# Tuning a nanobody against a bacterial DUF493 protein

The target is a bacterial DUF493 domain-containing protein: MIVLNGCRQKIEMSYPCSWVYKIIGREQEELRAAVAEVVQARECLVSLANSSSGGKYLCLDVELVVVSTEDREGQYLALKGHPAVVMVL

The starting binder is a 125-residue nanobody: QVQLVESGGGLVQAGGSLRLSCAASGFTFSNYAFAWFRRAPGKEREFVAAISSSGRLTYYADSVKGRFTISRDHAKNTVSLQMNSLRPEDTAVYYCAAKDARIIFEIDEEYIDYWGQGTRVTVSA

Folding the sequences together gives this model.
């Protein structure tokens, strides 16, 4: 059930669903290795996203299926916590 | 020997639809993720769409989102690209691509293991 509440809509997420994390790092192969370490056995798609940071940083799009809000947020924190990951958007 | 054989290309009017097919053989189909790339005349090959080995994840280039649908059929060992609302700028040779990607599918061109020979799509104005 989706509940809409004015301009700040409260949307009940329909899980499982695909989710894209945008992760920022300085070194492509280190960042790709970080994804492998964090997601481990979870199926995911990884692609190099366009970046306009002047080549100092790069962005990977990491898409995977999340099964709950707790799962989605836990995956965010795990990616954010990896040393090679500068930022998760 | 690994083979990816594309079919379904041809001439179609703008606004029309076309369905490409890629028949895969020579490897365990369920272990592989697939993508479609295309090369327009005078341009470099560009990513179009990708599908994970399980088929649960798909990813599309912005230029084709909402118009193209990638799918896979494990019983027939085929990957398809349904192309709707075609535009002249979709004119290209379309390539099927495969990657051994049981867990992580890195869809950028330099990570692809196998390529088909391509099928030509021409969209007339």
């Amino acid at each position: 059930m989706i509940v809409l509440n004015g301009c700040r809509q409260k949307i009940e997420m329909s899980y499982p669903c695909s989710w894209v994390y945008k992760i920022i790092g300085r070194e492509q192969e280190e960042l790709r290795a970080a994804v492998a370490e964090v997601v481990q056995a979870r199926e995911c798609l990884v692609s190099l996203a366009n970046s306009s940071s002047g080549g100092k940083y790069l962005c990977l799009d990491v898409e995977l299926v999340v099964v709950s809000t707790e799962d989605r947020e836990g995956q965010y924190l795990a990616l954010k916590g990896h040393p090679a990951v500068v930022m998760v958007l | 020997q690994v083979q990816l054989v594309e079919s379904g290309g041809g001439l179609v009017q703008a606004g029309g639809s076309l369905r490409l097919s890629c028949a895969a053989s020579g490897f365990t189909f369920s272990n592989y993720a697939f993508a479609w790339f295309r090369r327009a005349p005078g341009k470099e090959r560009e990513f179009v769409a990708a599908i994970s080995s399980s088929g649960r994840l798909t990813y599309y280039a912005d230029s084709v989102k909402g118009r193209f649908t990638i799918s896979r059929d494990h019983a027939k060992n085929t990957v398809s690209l349904q192309m709707n609302s075609l535009r002249p700028e979709d004119t290209a040779v379309y390539y099927c691509a495969a990657k051994d990607a049981r867990i992580i599918f890195e869809i950028d061109e330099e990570y692809i293991d196998y390529w088909g020979q391509g099928t030509r799509v021409t969209v007339s104005a």

Numbering runs sequentially along each chain, with no antibody scheme. All structures and binding effects here come from a prediction model, not a laboratory test.

The site centers on the target strand from C44 to L48, which pairs backbone to backbone with I103, F105 and I107 in the binder's CDR3 loop. Nearby, a target helix offers A36 and V39 to binder I104, and R32 to binder E106, D108 and Y111. In CDR2, binder S52, S53 and S54 hydrogen bond to E43 in a target loop, while binder L57 and Y59 reach across the target's strands.

Each candidate adds mutations to the template, the best design so far, and replaces it only by ranking higher.

## CDR3 along the strand and helix

True or false: would I107V with E110P favor binding relative to the starting template? True, the model predicts, and both carry forward. Valine keeps isoleucine's backbone hydrogen bond to target V46 and its packing against S47. Binder position 110 has no lasting target contact before or after. Proline may stiffen the loop, but the contacts don't explain the gain, and neither mutation can be credited alone.

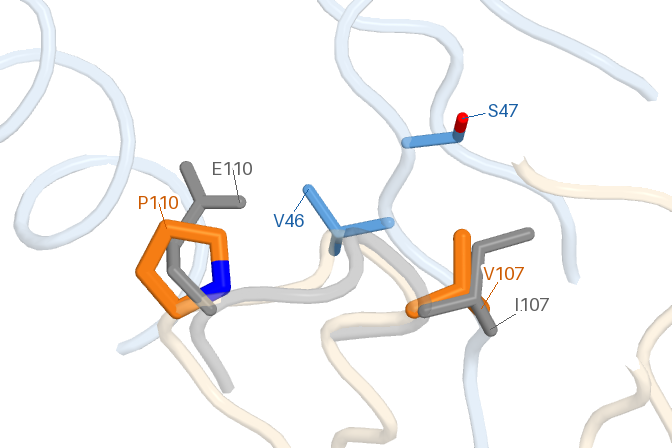
I107V and E110P with target V46 and S47, showing old side chains in gray, new ones in orange and target residues in blue. Throughout, dashed lines are the polar contacts of just the one model drawn; the description keeps to bonds found in a majority of the models.

What verdict describes the predicted effect of Y111N on binding? Decline. The binder's tyrosine hydrogen bonds to target E29 and R32 and lies against the arginine. Asparagine keeps none of this, probably because it is too short to reach the helix. The template retains Y111.

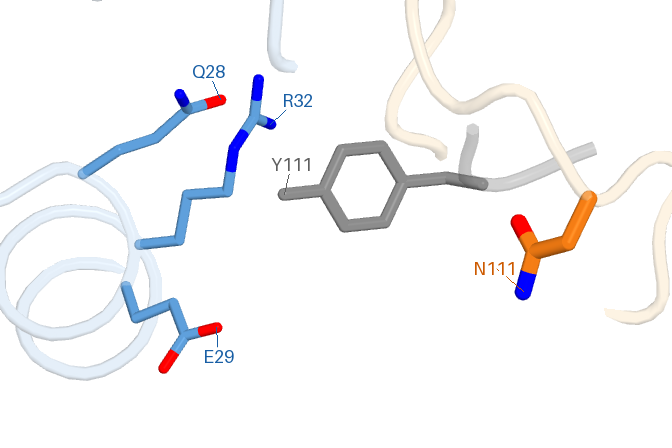
Y111N with target Q28, E29 and R32.

## Around the target's E43 loop

If the template acquires S54T, which way does binding move? Probably nowhere: the prediction is flat, so serine stays. Threonine preserves the backbone and side-chain hydrogen bonds to target E43 and adds some packing against it. The shared hydroxyl seems to matter more than the extra methyl group.

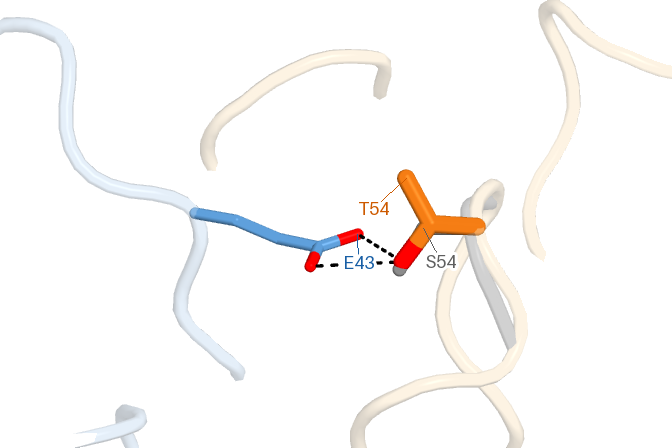
S54T beside target E43.

How does a candidate with I103G and I104S stack up against the template? Behind it on predicted binding. Binder I103 rests on target A41 and pairs with the backbone of C44, whereas glycine holds no stable contact. Binder I104 covers target A36, V39 and C44, while serine only grazes A36 and C44. Binder E106 gains packing against target V46, but lost hydrophobic contact and a looser backbone likely outweigh it. The mutations' separate costs are unknown.

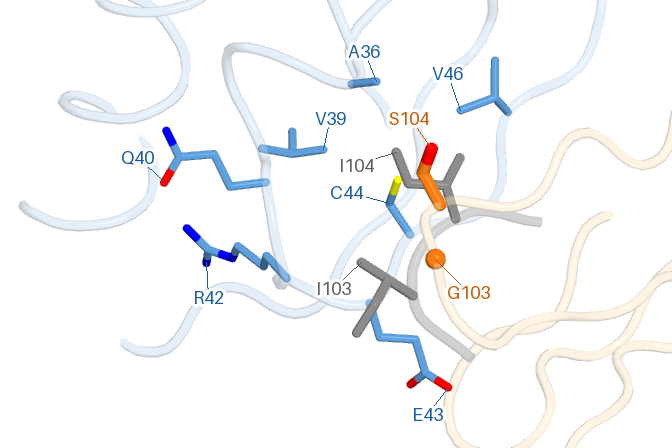
I103G and I104S with target residues including A36, V39, C44 and V46.

Does S53P disrupt association with the target? Yes, severely, according to the prediction. In this template, binder S53 only brushes target E43, as does proline, and the candidate even gains packing elsewhere. The contacts therefore don't explain the drop. Proline restricts the backbone and lacks an amide hydrogen, which may suit this turn of CDR2 poorly.

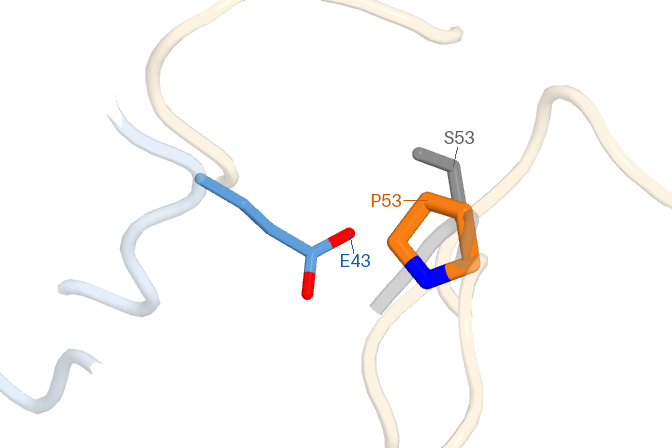
S53P next to target E43.

Is it true that S54E would favor binding? No, predicted binding falls sharply. Serine's backbone and hydroxyl hydrogen bond to target E43, but with glutamate the model cannot place the binder reliably. A plausible cause is that a hydrogen bond donor gives way to a longer, negative side chain facing another negative charge.

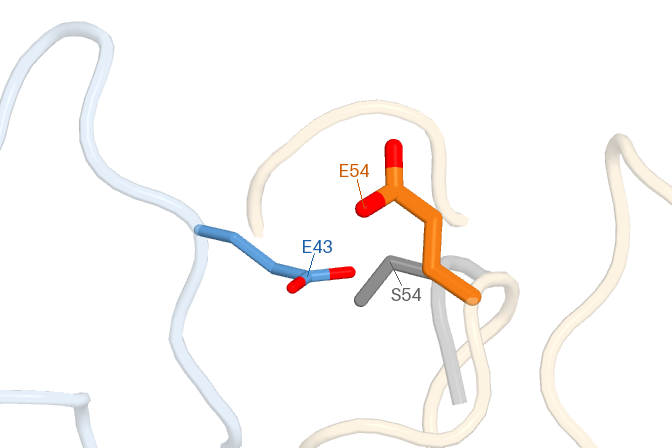
S54E with target E43.

## Target R32 and the neighboring strands

What do E106K and D108N together do to predicted binding? Collapse. Binder E106 and D108 each form a salt bridge with target R32, and D108 also sits against S47 and L48 and hydrogen bonds to the L48 backbone. The candidate has no dependable bound arrangement. Reversing one charge and neutralizing the other probably removes the attraction to the arginine, though neither change is tested alone.

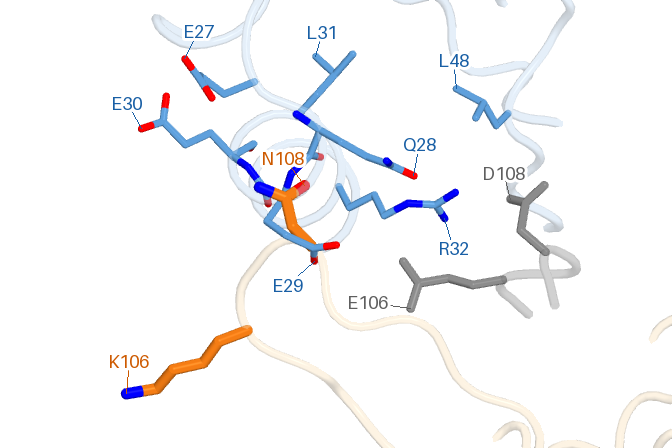
E106K and D108N laid onto the template's pose, with target residues including E29, R32 and L48.

Suppose the template takes on Y59H and V107Q: where does binding go? It is expected to stay about level, and neither is kept. Binder Y59 contacts target S47 and D61 and hydrogen bonds to D61, while histidine bonds to E63 instead. Glutamine at binder 107 preserves the backbone bond to target V46 and the packing on S47, and binder I104 picks up contact with V46. Backbone pairing can survive a change of side chain, which may explain the tolerance at 107.

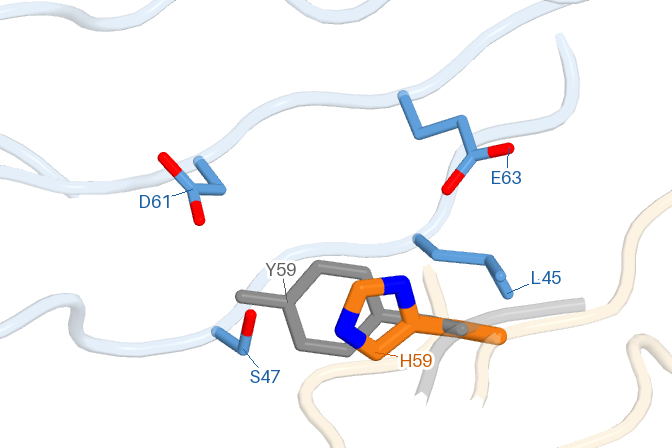
Y59H with target L45, S47, D61 and E63.

How does L57K with D108L compare with the template? Far behind in predicted binding, with no trustworthy placement on the target. Binder L57 normally nestles among target E43, C44, L45, E63, L64 and V65, where lysine's charge may be hard to accommodate despite the nearby acids. Leucine at binder 108 can supply neither aspartate's salt bridge to target R32 nor its side-chain bond to L48. Either mutation, or both, could be responsible.

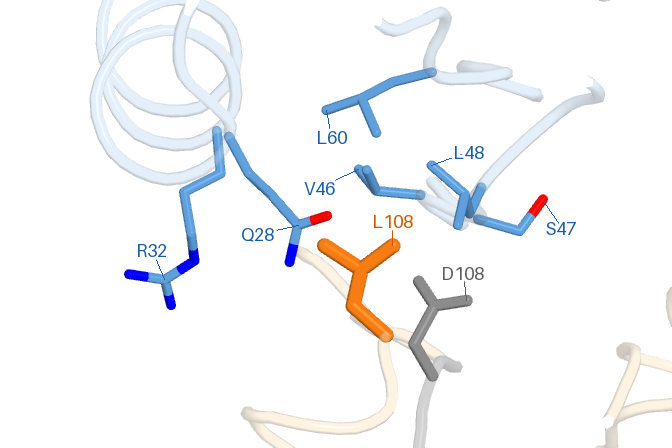
D108L with target residues including R32, S47 and L48.

## From the E43 loop to the helix

Do S54Y and Y111Q interfere with association? Yes, heavily, in the model, which finds no convincing complex. The template uses S54 to hydrogen bond to target E43, and Y111 to engage target E29 and R32. Tyrosine may be too bulky for serine's spot, and glutamine has no ring to lay against the arginine, but the pair leaves their shares unresolved.

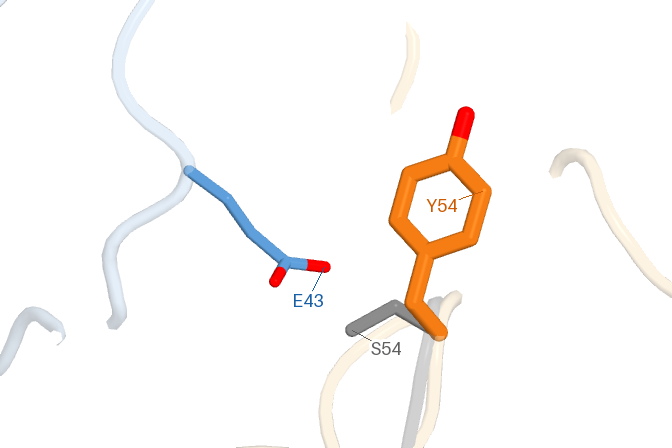
S54Y laid onto the template's pose beside target E43.

True or false: would I104Y with D108W help binding? False: the prediction is much worse, and the binder's position becomes uncertain. Binder I104 fits against target A36, V39 and C44, a patch that may lack room for tyrosine. Tryptophan at binder 108 removes the carboxylate that engages target R32 and the L48 backbone. Crowding and lost charge could both contribute.

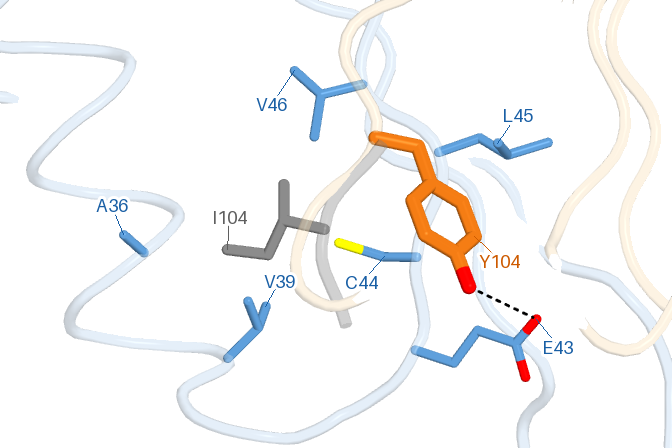
I104Y with target residues including A36, V39 and C44.

Which word sums up the modelled effect of Y111I on binding? Decline, and a steep one. Isoleucine loses tyrosine's hydrogen bonds to target E29 and R32 and its packing on R32. A new hydrogen bond from binder Y59 to target S47 does not compensate. Hydrophobicity alone seems no substitute for a long, hydroxyl-tipped aromatic side chain, although the contacts don't show why isoleucine costs more than asparagine.

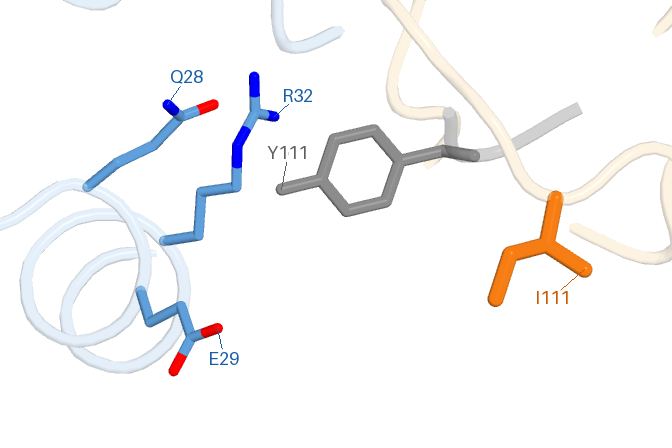
Y111I with target Q28, E29 and R32.

If F105Y enters the template, which direction does binding take? Downward, the model suggests. Both rings lie against target L45, and both residues pair with the backbones of C44 and V46. Tyrosine adds a hydrogen bond and packing with target E43, while binder V107 loses its contact with target S47. The hydroxyl may nudge CDR3 out of its preferred fit, so an extra hydrogen bond need not be a net gain.

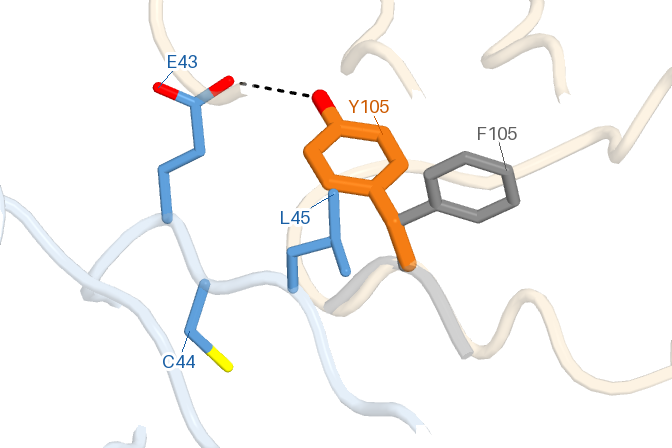
F105Y with target E43, C44 and L45.

## Behind the contact surface

Where does the I112M candidate stand against the template? Ahead on predicted binding, so it becomes the new template. Neither side chain makes sustained contact with the target. Elsewhere, binder V107 gains packing on target L45, and binder Y111 loses its hydrogen bond to target E29. Flexible, unbranched methionine may help indirectly by letting CDR3 settle differently.

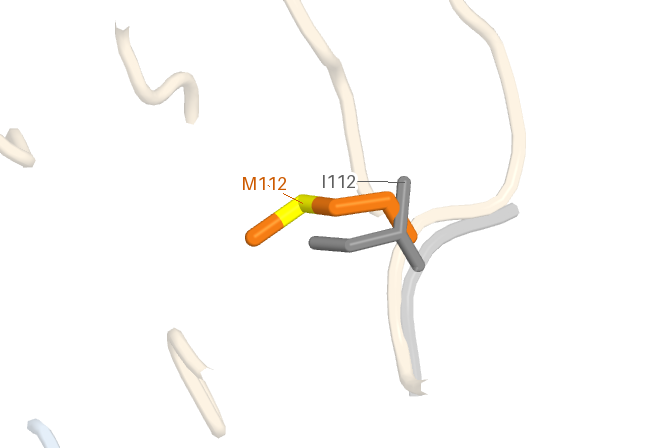
I112M, with no target residue close enough to draw.

Does A33G disturb association? No, it is predicted to promote it, and G33 joins the template. This CDR1 position has no persistent target contact as either residue. However, binder Y59 now leans on target L45, and binder Y111 regains its bond to target E29. Removing a methyl group may give the neighboring loops room to adjust.

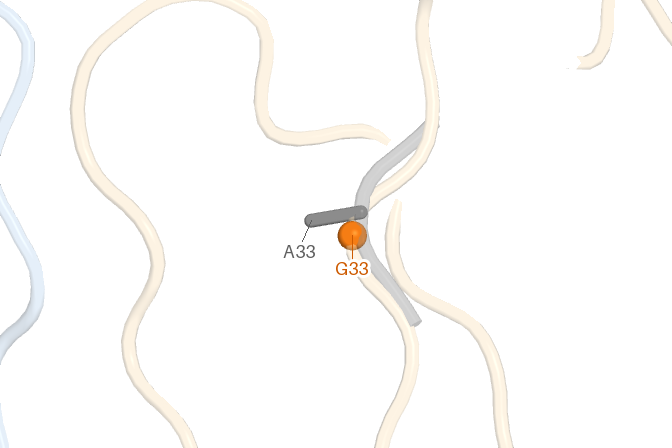
A33G, with no target residue near enough to show.

## Across the CDR2 and CDR3 face

Is it true that S54Y with F105S would strengthen binding? No, it is computed to be far weaker, with no reliable docking arrangement. Tyrosine again replaces the small serine that bonds to target E43. Serine at binder 105 could in principle still pair with the backbones of target C44 and V46, but lacks the ring that covers L45. Neither mutation is isolated, so the loss belongs to the pair.

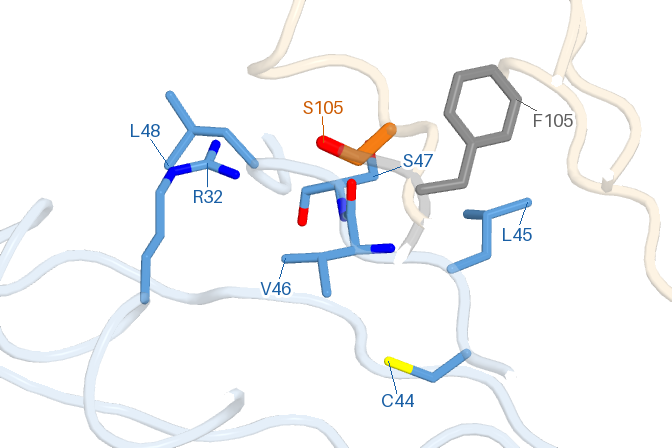
F105S laid onto the template's pose, with target residues including C44, L45 and V46.

What change in binding is predicted for T58V? None. Binder T58 only skims target L45 and E63, and the similarly sized valine skims just E63. The hydroxyl appears to do little at this fringe of the interface, and the template keeps threonine.

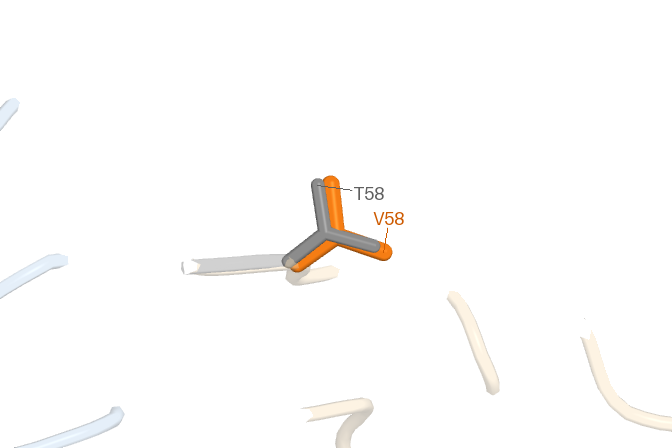
T58V, with no target residue within drawing distance.

Were the template to gain S53A and V107I, how would binding shift? Hardly at all in the model, so neither carries forward. Alanine makes a backbone hydrogen bond to target E43, which serine only brushes, and binder S52 gains packing there. Isoleucine keeps valine's contacts with target V46 and S47 but not L45, and binder Y59 stops packing against target S47 and D61. The gains and losses may cancel.

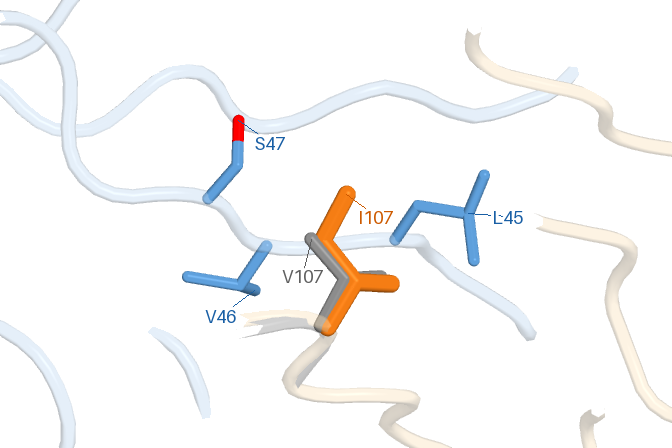
V107I with target L45, V46 and S47.

How does Y111S measure up to the template? It trails in predicted binding. Serine has a hydroxyl, yet retains none of tyrosine's contacts with target E29 and R32. The ring probably serves both to carry that hydroxyl to the helix and to give the arginine a flat surface.

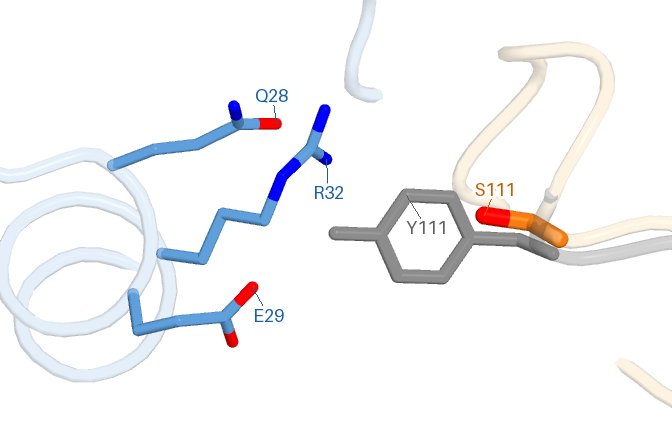
Y111S with target Q28, E29 and R32.

## The whole interface

The best design carries A33G, I107V, E110P and I112M: QVQLVESGGGLVQAGGSLRLSCAASGFTFSNYGFAWFRRAPGKEREFVAAISSSGRLTYYADSVKGRFTISRDHAKNTVSLQMNSLRPEDTAVYYCAAKDARIIFEVDEPYMDYWGQGTRVTVSA

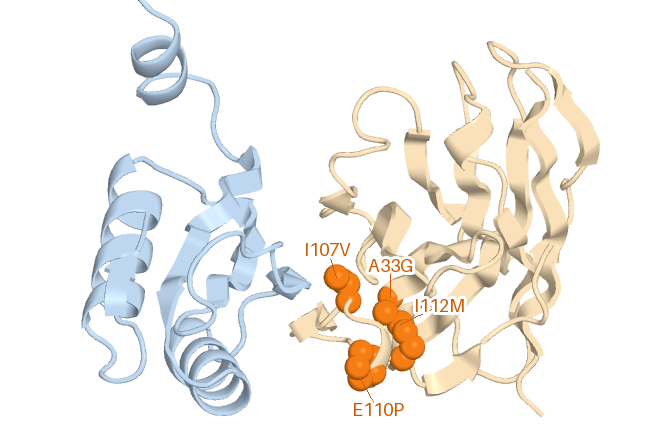
The whole complex, with the target in pale blue, the binder in pale orange and side chains that differ from the start as orange spheres.

Its predicted binding is far better than the start's, and its confidently modelled interface includes a salt bridge from binder R56 to target E43. Of the mutated positions, only 107 steadily touches the target, which suggests that the gains come largely from how the loops are supported.

For this target, the predictions favor a CDR3 that pairs with the C44 and V46 backbones through binder positions 103, 105 and 107. They prefer aliphatic side chains at 103 and 104 and phenylalanine at 105, while 107 appears more permissive. Target R32 is best served by acids at binder 106 and 108 and tyrosine at 111. In CDR2, they favor a small hydroxyl side chain at 54 facing target E43, with leucine retained at 57.

They disfavor proline at binder 53, glutamate at 54, tyrosine at 105 and smaller, nonaromatic residues at 111. On evidence from paired mutations only, they also argue against bulk at 54, lysine at 57, shrinking 103 to 105, enlarging 104, and giving up the acids that meet target R32.